# Shaping a minibinder against a Streptomyces WXG100 protein

The target is a WXG100 family type VII secretion target from Streptomyces.

Target sequence: MTITKIGDVTNHRALLQALNTIRAEVEARQEDVDNLAAWSGEMAERMRRIAEELKALNVDNYTVGNITMLGDLIDGQKTAADAYKNATDISVNQAESAARTAHRNHGRIQDAVDDADVPMATNTFYSAE

Starting minibinder: MDEKELIKKAKKIEKEFEKILARVEKNISSGNSDKDEIKELIKELEKSLKEFAKVLKDLSKFL

The two are predicted to dock like this:
């Protein structure tokens, strides 16, 4: 579903809604990437256990080395997934900064900032826990 | 390829990899030291992991 008409995007409320929608989509992708990274870490740990068990069974060093190398490969894939997540976090932070800048520009005329120094975002987080 | 389809493909490869890894673990726990079977399973793990890496590389194009 597309964001509302382009004219509504210039409306302050419509802009904030569009940014929140983009943020939610990015956060959903982060969860999927987090699951990929967690899987990679779990498999790397299992591969390390397999290598130790094969050593205890006196399996040749070549075979044990291959398992160790595959474990290193999975750790590299976890690093790649973490890098993807970090790039996504930067995009979310940039969207949040843009929303705060737009809101600050509109709000500076009203001078309601003094009453808003109460950390509403903090209270919201504690309430959601 | 769509980002959602790549994630779905990655999850399919994860399940395949886990099945192969479970076969290695079963061979070890049963006391079976058939090195040829273990070596074949390791080759299958490597192939599965190469496919997974390709999916992750394609996902990185959406950054």
């Amino acid at each position: 579903m597309t964001i509302t008409k382009i004219g509504d995007v210039t409306n302050h409320r419509a802009l904030l809604q569009a940014l929140n929608t983009i943020r939610a989509e990015v956060e959903a992708r982060q969860e999927d990437v987090d699951n990929l990274a967690a899987w990679s870490g779990e498999m790397a740990e299992r591969m390390r256990r397999i290598a130790e068990e094969l050593k205890a069974l006196n399996v040749d060093n070549y075979t044990v080395g291959n398992i160790t190398m595959l474990g290193d490969l999975i750790d590299g894939q976890k690093t790649a997934a973490d890098a993807y997540k970090n790039a996504t976090d930067i995009s979310v932070n940039q969207a949040e900064s843009a929303a705060r800048t737009a809101h600050r520009n509109h709000g500076r005329i009203q001078d309601a900032v003094d009453d808003a120094d109460v950390p509403m975002a903090t209270n919201t987080f504690y309430s959601a826990e | 390829m769509d980002e959602k389809e790549l994630i779905k493909k990655a999850k399919k490869i994860e399940k395949e990899f886990e099945k192969i890894l479970a076969r290695v673990e079963k061979n070890i726990s049963s006391g079976n030291s058939d090195k040829d079977e273990i070596k074949e399973l390791i080759k299958e793990l490597e192939k599965s992991l190469k496919e997974f890496a390709k999916v992750l590389k394609d996902l990185s194009k959406f950054l």

Every structure and every change in binding described here is computed, not measured.

## Around target W39 and out to the edges

Step 1 makes F17L and F62V in the binder. The variant is predicted to bind about as well as the starting design. In helix 1, F17 lies against target W39, M43 and I74, whereas the smaller leucine reaches only W39. In helix 2, position 62 loses its faint contact with target Y84, and the binder shifts. Only improvements are carried forward, so the start remains the best design so far.

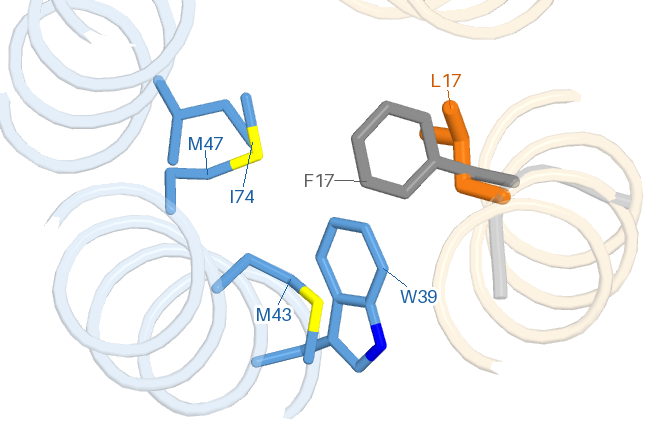
F17L near target W39, M43, M47 and I74, with the old side chain gray, the new one orange and target residues blue. Here and below, any dashes link polar atoms that lie close in one sampled model; the text follows the consensus of the predictions, so the two can differ.

Step 2 pairs L49M with F52V, which appears inconsequential for predicted binding. Methionine still covers target L70, L73 and I74 but loses a backbone hydrogen bond to Q77. Valine gives up target L36 and W39, although binder E14 and L56 now reach L36, perhaps compensating.

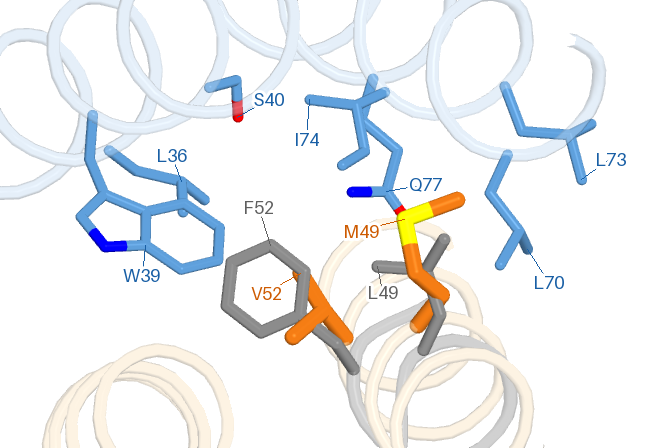
L49M and F52V with target L36, W39, L70, L73, I74 and Q77.

After E25D and K35R in step 3, the modelled interface is plausibly as stable as before. The shorter aspartate keeps the salt bridge to target R46 but no longer touches I50. Arginine adds a salt bridge to target D60, so gain and loss may cancel.

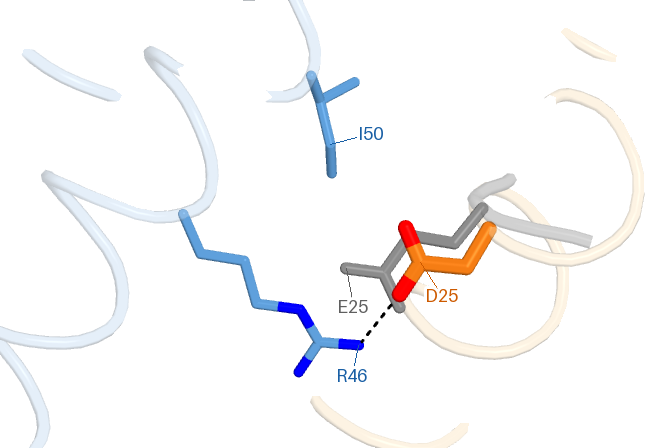
E25D beside target R46 and I50.

In step 4, the predicted affinity conferred by I28T and L63F roughly equals that of the best design so far. Threonine trades target I50 for L57 and hydrogen-bonds to E53. At the binder's tail, phenylalanine keeps target Y84 and exchanges A87 for R29.

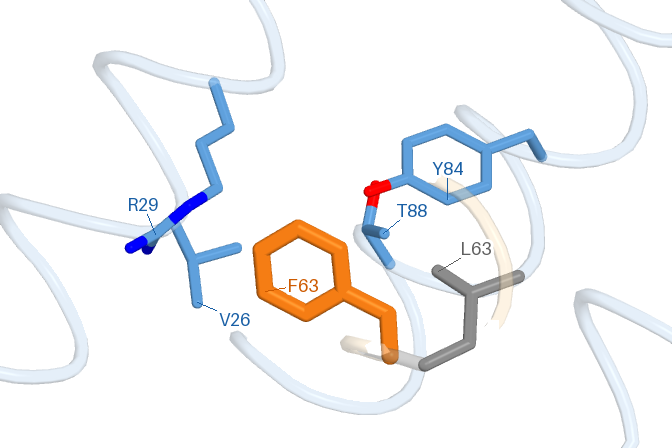
L63F near target R29 and Y84, with the old binder laid onto the new pose.

Step 5 introduces E25W and F52N, which are predicted to impair binding. Tryptophan rests on target I50 and E53 but cannot form the salt bridge to R46. Asparagine only grazes target Q77, abandoning the L36 and W39 surface that F52 covered, and the binder shifts. Either loss could be responsible, and the pair is dropped.

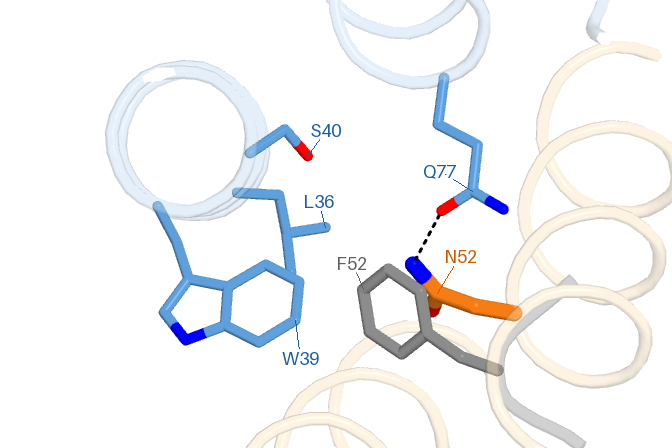
F52N with target L36, W39, S40 and Q77.

In step 6, the E3L variant is predicted to perform on par with the best design so far. Leucine still leans on target R29 but forfeits the salt bridge to it and the hydrogen bond to target Y84. These polar links therefore seem dispensable here, though E3 stays.

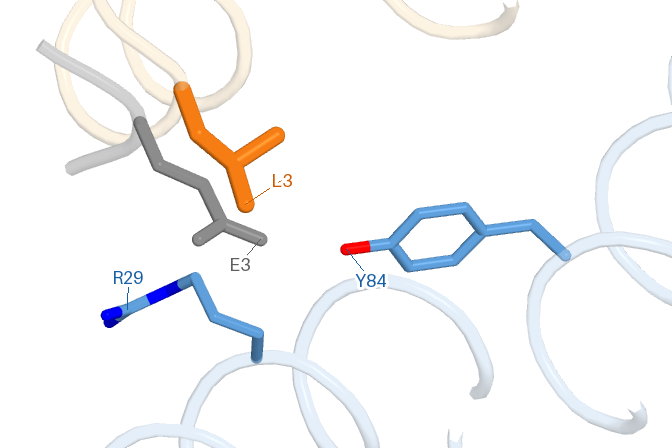
E3L beside target R29 and Y84.

## Along binder helix 1

Step 7 makes E14N, and the variant is expected to bind more avidly than the best design so far. Both side chains rest on target W39, so the direct contact does not explain the gain. Elsewhere, binder K11 meets target D32, binder E18 forms a salt bridge with target R46, and binder L59 reaches target Y84. A shorter, neutral residue may let the helix settle better. E14N is carried forward.

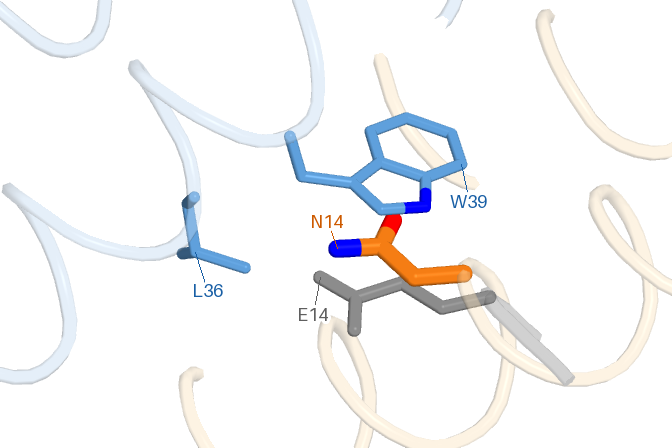
E14N near target L36 and W39.

Step 8 combines K11R and L21F, which appears detrimental to predicted binding. Arginine keeps the salt bridge to target D32 but loses the close packing. Phenylalanine adds target M43 to leucine's contacts, yet binder V24 leaves target I50 and binder F52 leaves target W39. The larger ring may prop the surfaces apart, though its effect is not isolated.

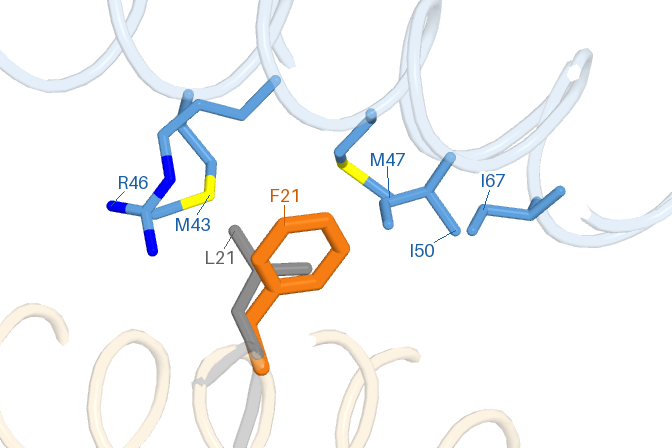
L21F among target M43, R46, M47 and I50, with the old binder laid onto the new pose.

After E18F and L59K in step 9, the interface is predicted to be far less stable. Previously, E18 touched target M43 and paired with R46, while binder L59 lay on target Y84. The variant cannot be placed reliably, so its contacts are unknown. Removing a charge partner and putting a charge at a hydrophobic contact are both plausible costs.

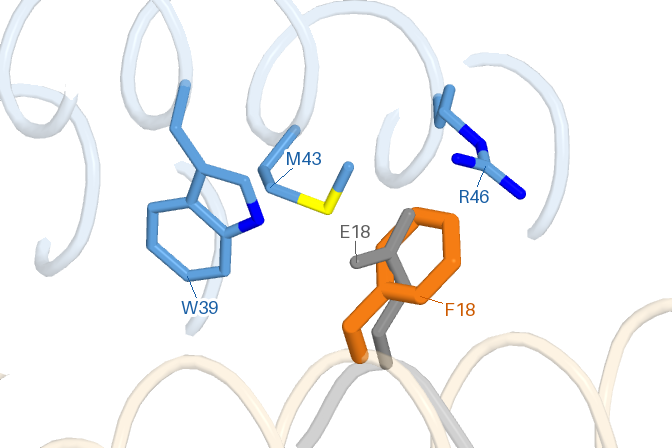
E18F with target W39, M43 and R46.

In step 10, the predicted affinity conferred by E3S and A10M trails that of the best design so far. Serine offers only a hydrogen bond to target R29. Methionine, although larger than alanine, makes less contact with target L36, and binder F52 loses target W39. Since E3L was tolerated, crowding at position 10 is a reasonable but unproven explanation.

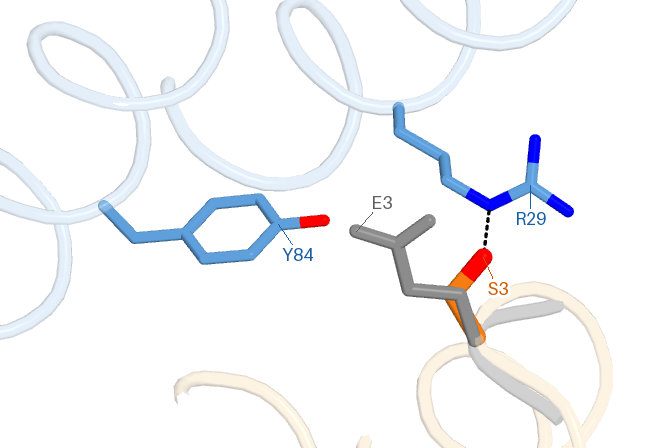
E3S beside target R29 and Y84.

## The chain ends and the hydrophobic middle

Step 11 introduces K4D and L63M, which are predicted to improve binding. K4 only brushed target R29, a like charge, whereas aspartate forms a salt bridge with it. Methionine keeps leucine's contacts with target Y84 and A87. The charge reversal is an appealing explanation, but neither substitution is tested alone. Both are carried forward.

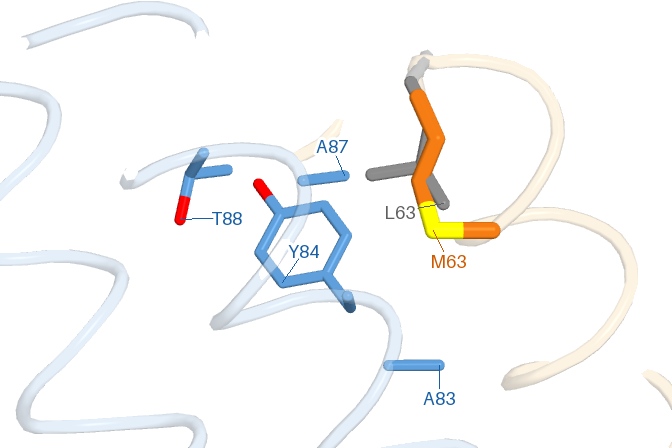
L63M near target A83, Y84, A87 and T88.

In step 12, the variant with L49T and M63V is predicted to perform better than the best design so far. Threonine retains target L70, L73 and I74 while losing Q77, and valine retains target Y84 and A87. Elsewhere, binder I7 reaches target V33, binder F17 replaces L45 on target M47, and binder K35 hydrogen-bonds to the backbone of target L57. The compact side chains may permit a closer fit. Both are kept.

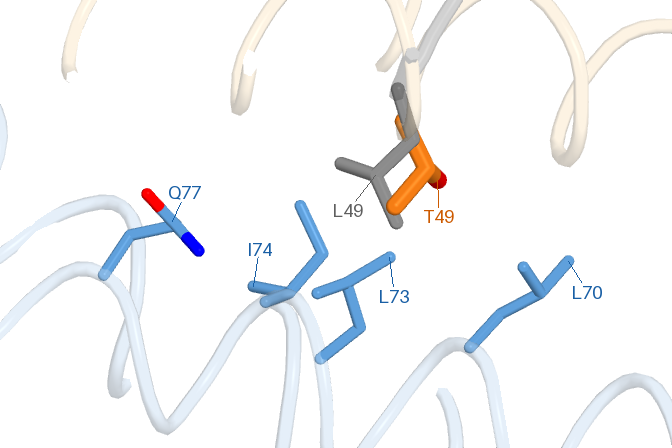
L49T with target L70, L73, I74 and Q77.

Step 13 makes F17L and E25D, and the variant is expected to bind about as well as the best design so far. Leucine again touches only target W39. Aspartate still pairs with target R46 but sits near the negative E53. Binder I42 gains contact with target L54, T63 and N66, possibly offsetting these costs. Neither substitution is kept.

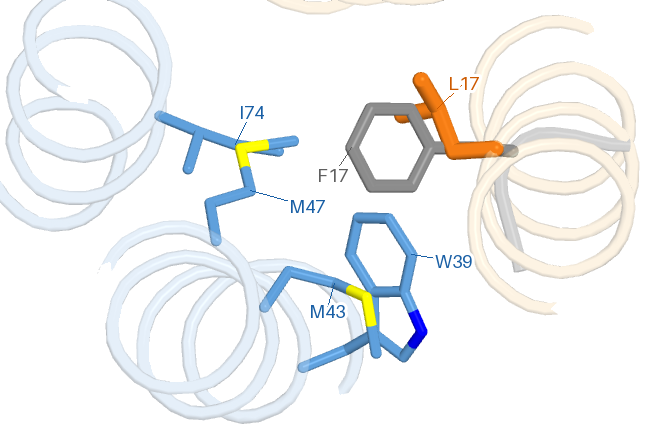
F17L among target W39, M43, M47 and I74.

## Binder helix 2 and the surface near target W39

Step 14 makes L45F alone, which appears strongly detrimental to predicted binding. Leucine scarcely reaches target L70, whereas phenylalanine presses against both L70 and M47, and binder F17 loses its own contact with M47. The ring may disrupt packing in the middle of the interface. More contact at one position need not make a better design.

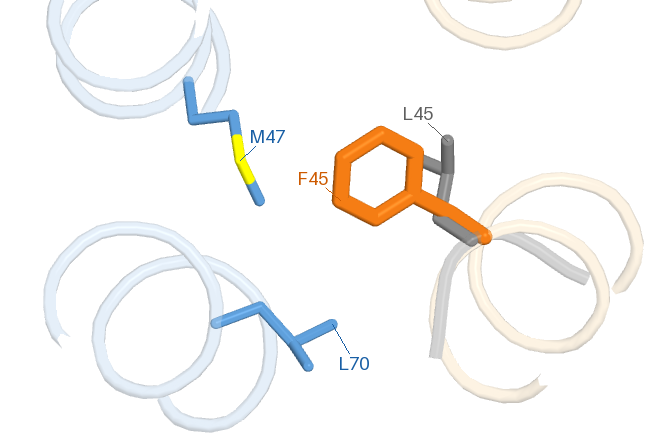
L45F beside target M47 and L70.

After E25Q and I42R in step 15, the modelled interface is plausibly far less stable. Glutamine removes the charge that paired with target R46, and a long, positive arginine replaces the isoleucine on target I67. No dependable bound structure emerges, so contacts cannot tell us which substitution matters more.

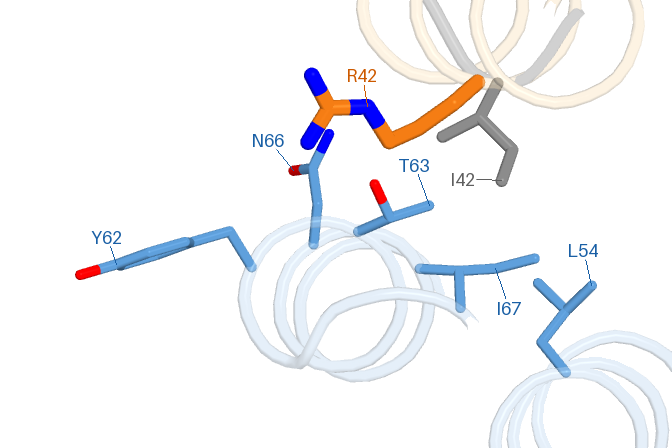
I42R near target T63, N66 and I67, with the variant laid onto the earlier design's pose.

In step 16, the predicted affinity conferred by K35R and I42E exceeds that of the best design so far. Arginine keeps lysine's contacts with target L57 and V59 and adds a hydrogen bond to the backbone of N58. Its several hydrogen-bond donors may suit this loop. Glutamate keeps target I67 and extends to the polar T63 and N66. K35R brought no net gain alongside E25D, so context may matter. Both substitutions are carried forward.

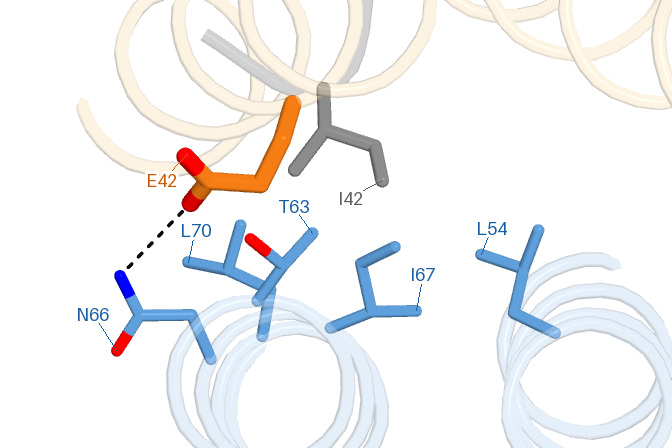
I42E with target L54, T63, N66, I67 and L70.

Step 17 introduces N14Q and E42D, with no appreciable predicted effect on binding. The longer glutamine reaches target L36 as well as W39. The shorter aspartate loses target I67 but hydrogen-bonds to N66. These conservative exchanges seem to balance out, and neither is kept.

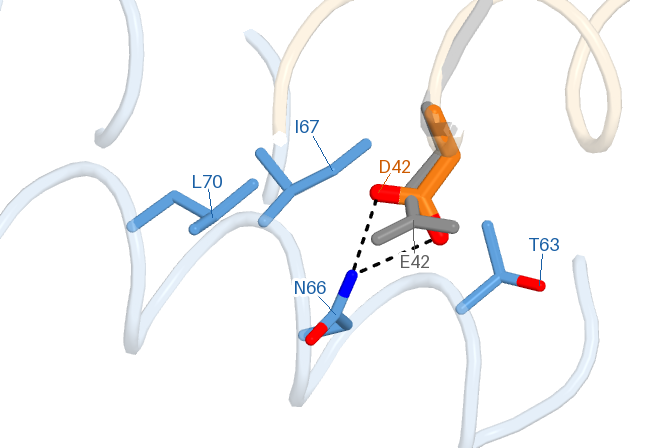
E42D near target T63, N66, I67 and L70.

In step 18, the variant with N14F and F52Y is predicted to perform far worse than the best design so far. Binder F14 covers target W39 and M43, while binder F17 loses W39 and binder E18 loses its hydrogen bond to it. Tyrosine swaps the packing of F52 for hydrogen bonds to target S40 and the L36 backbone. Together, the larger side chains may overcrowd this region.

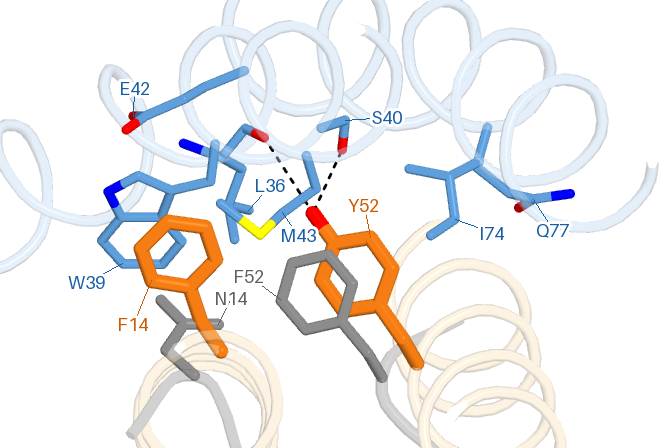
F52Y and N14F with target L36, W39, S40 and M43.

## What this target wants from a binder

The best design overall comes from step 16 and is predicted to bind far better than the start. It carries K4D, E14N, K35R, I42E, L49T and L63V, the last by way of methionine.

Final sequence: MDEDELIKKAKKINKEFEKILARVEKNISSGNSDRDEIKELEKELEKSTKEFAKVLKDLSKFV

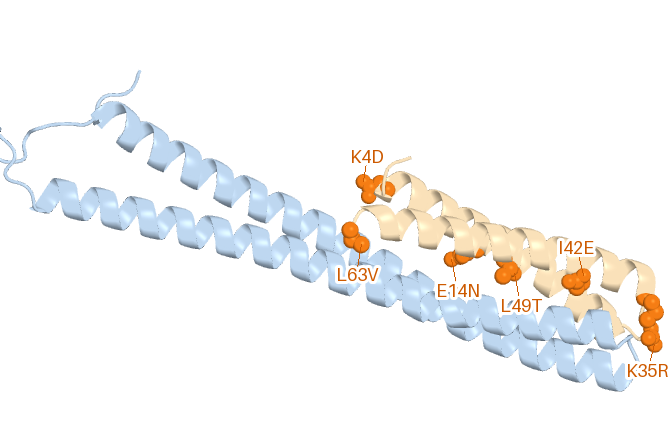
The final complex, with the target pale blue, the binder pale orange and side chains that differ from the start as orange spheres.

The predictions favor a hydrophobic middle without added bulk. Binder A10, F17, L21 and F52 cover target L36, W39, M43 and M47, and binder V24 and I28 continue the strip toward target I50 and L54. Smaller hydrophobic residues at 17 and 52 are tolerated in the pairs tried. Compact binder T49 suits target L70, L73 and I74, while binder L59 and V63 cover target Y84.

Around this middle, they favor matched polar side chains: an acid at binder position 4 for target R29, lysine at 11 for target D32, and an acid at 25 for target R46. Near target W39, they favor a neutral amide at binder position 14, the only gain traced to a single substitution, with binder E18 supplying a hydrogen bond. Arginine at 35 suits the backbone of target L57 and N58, and an acid at 42 suits target T63 and N66.

They most clearly disfavor phenylalanine at binder position 45. Other warnings come from pairs and are less certain: bulky hydrophobic replacements at 10, 14 or 21, asparagine or tyrosine at 52, loss of the acid at 18 or 25, and positive charge at 42 or 59.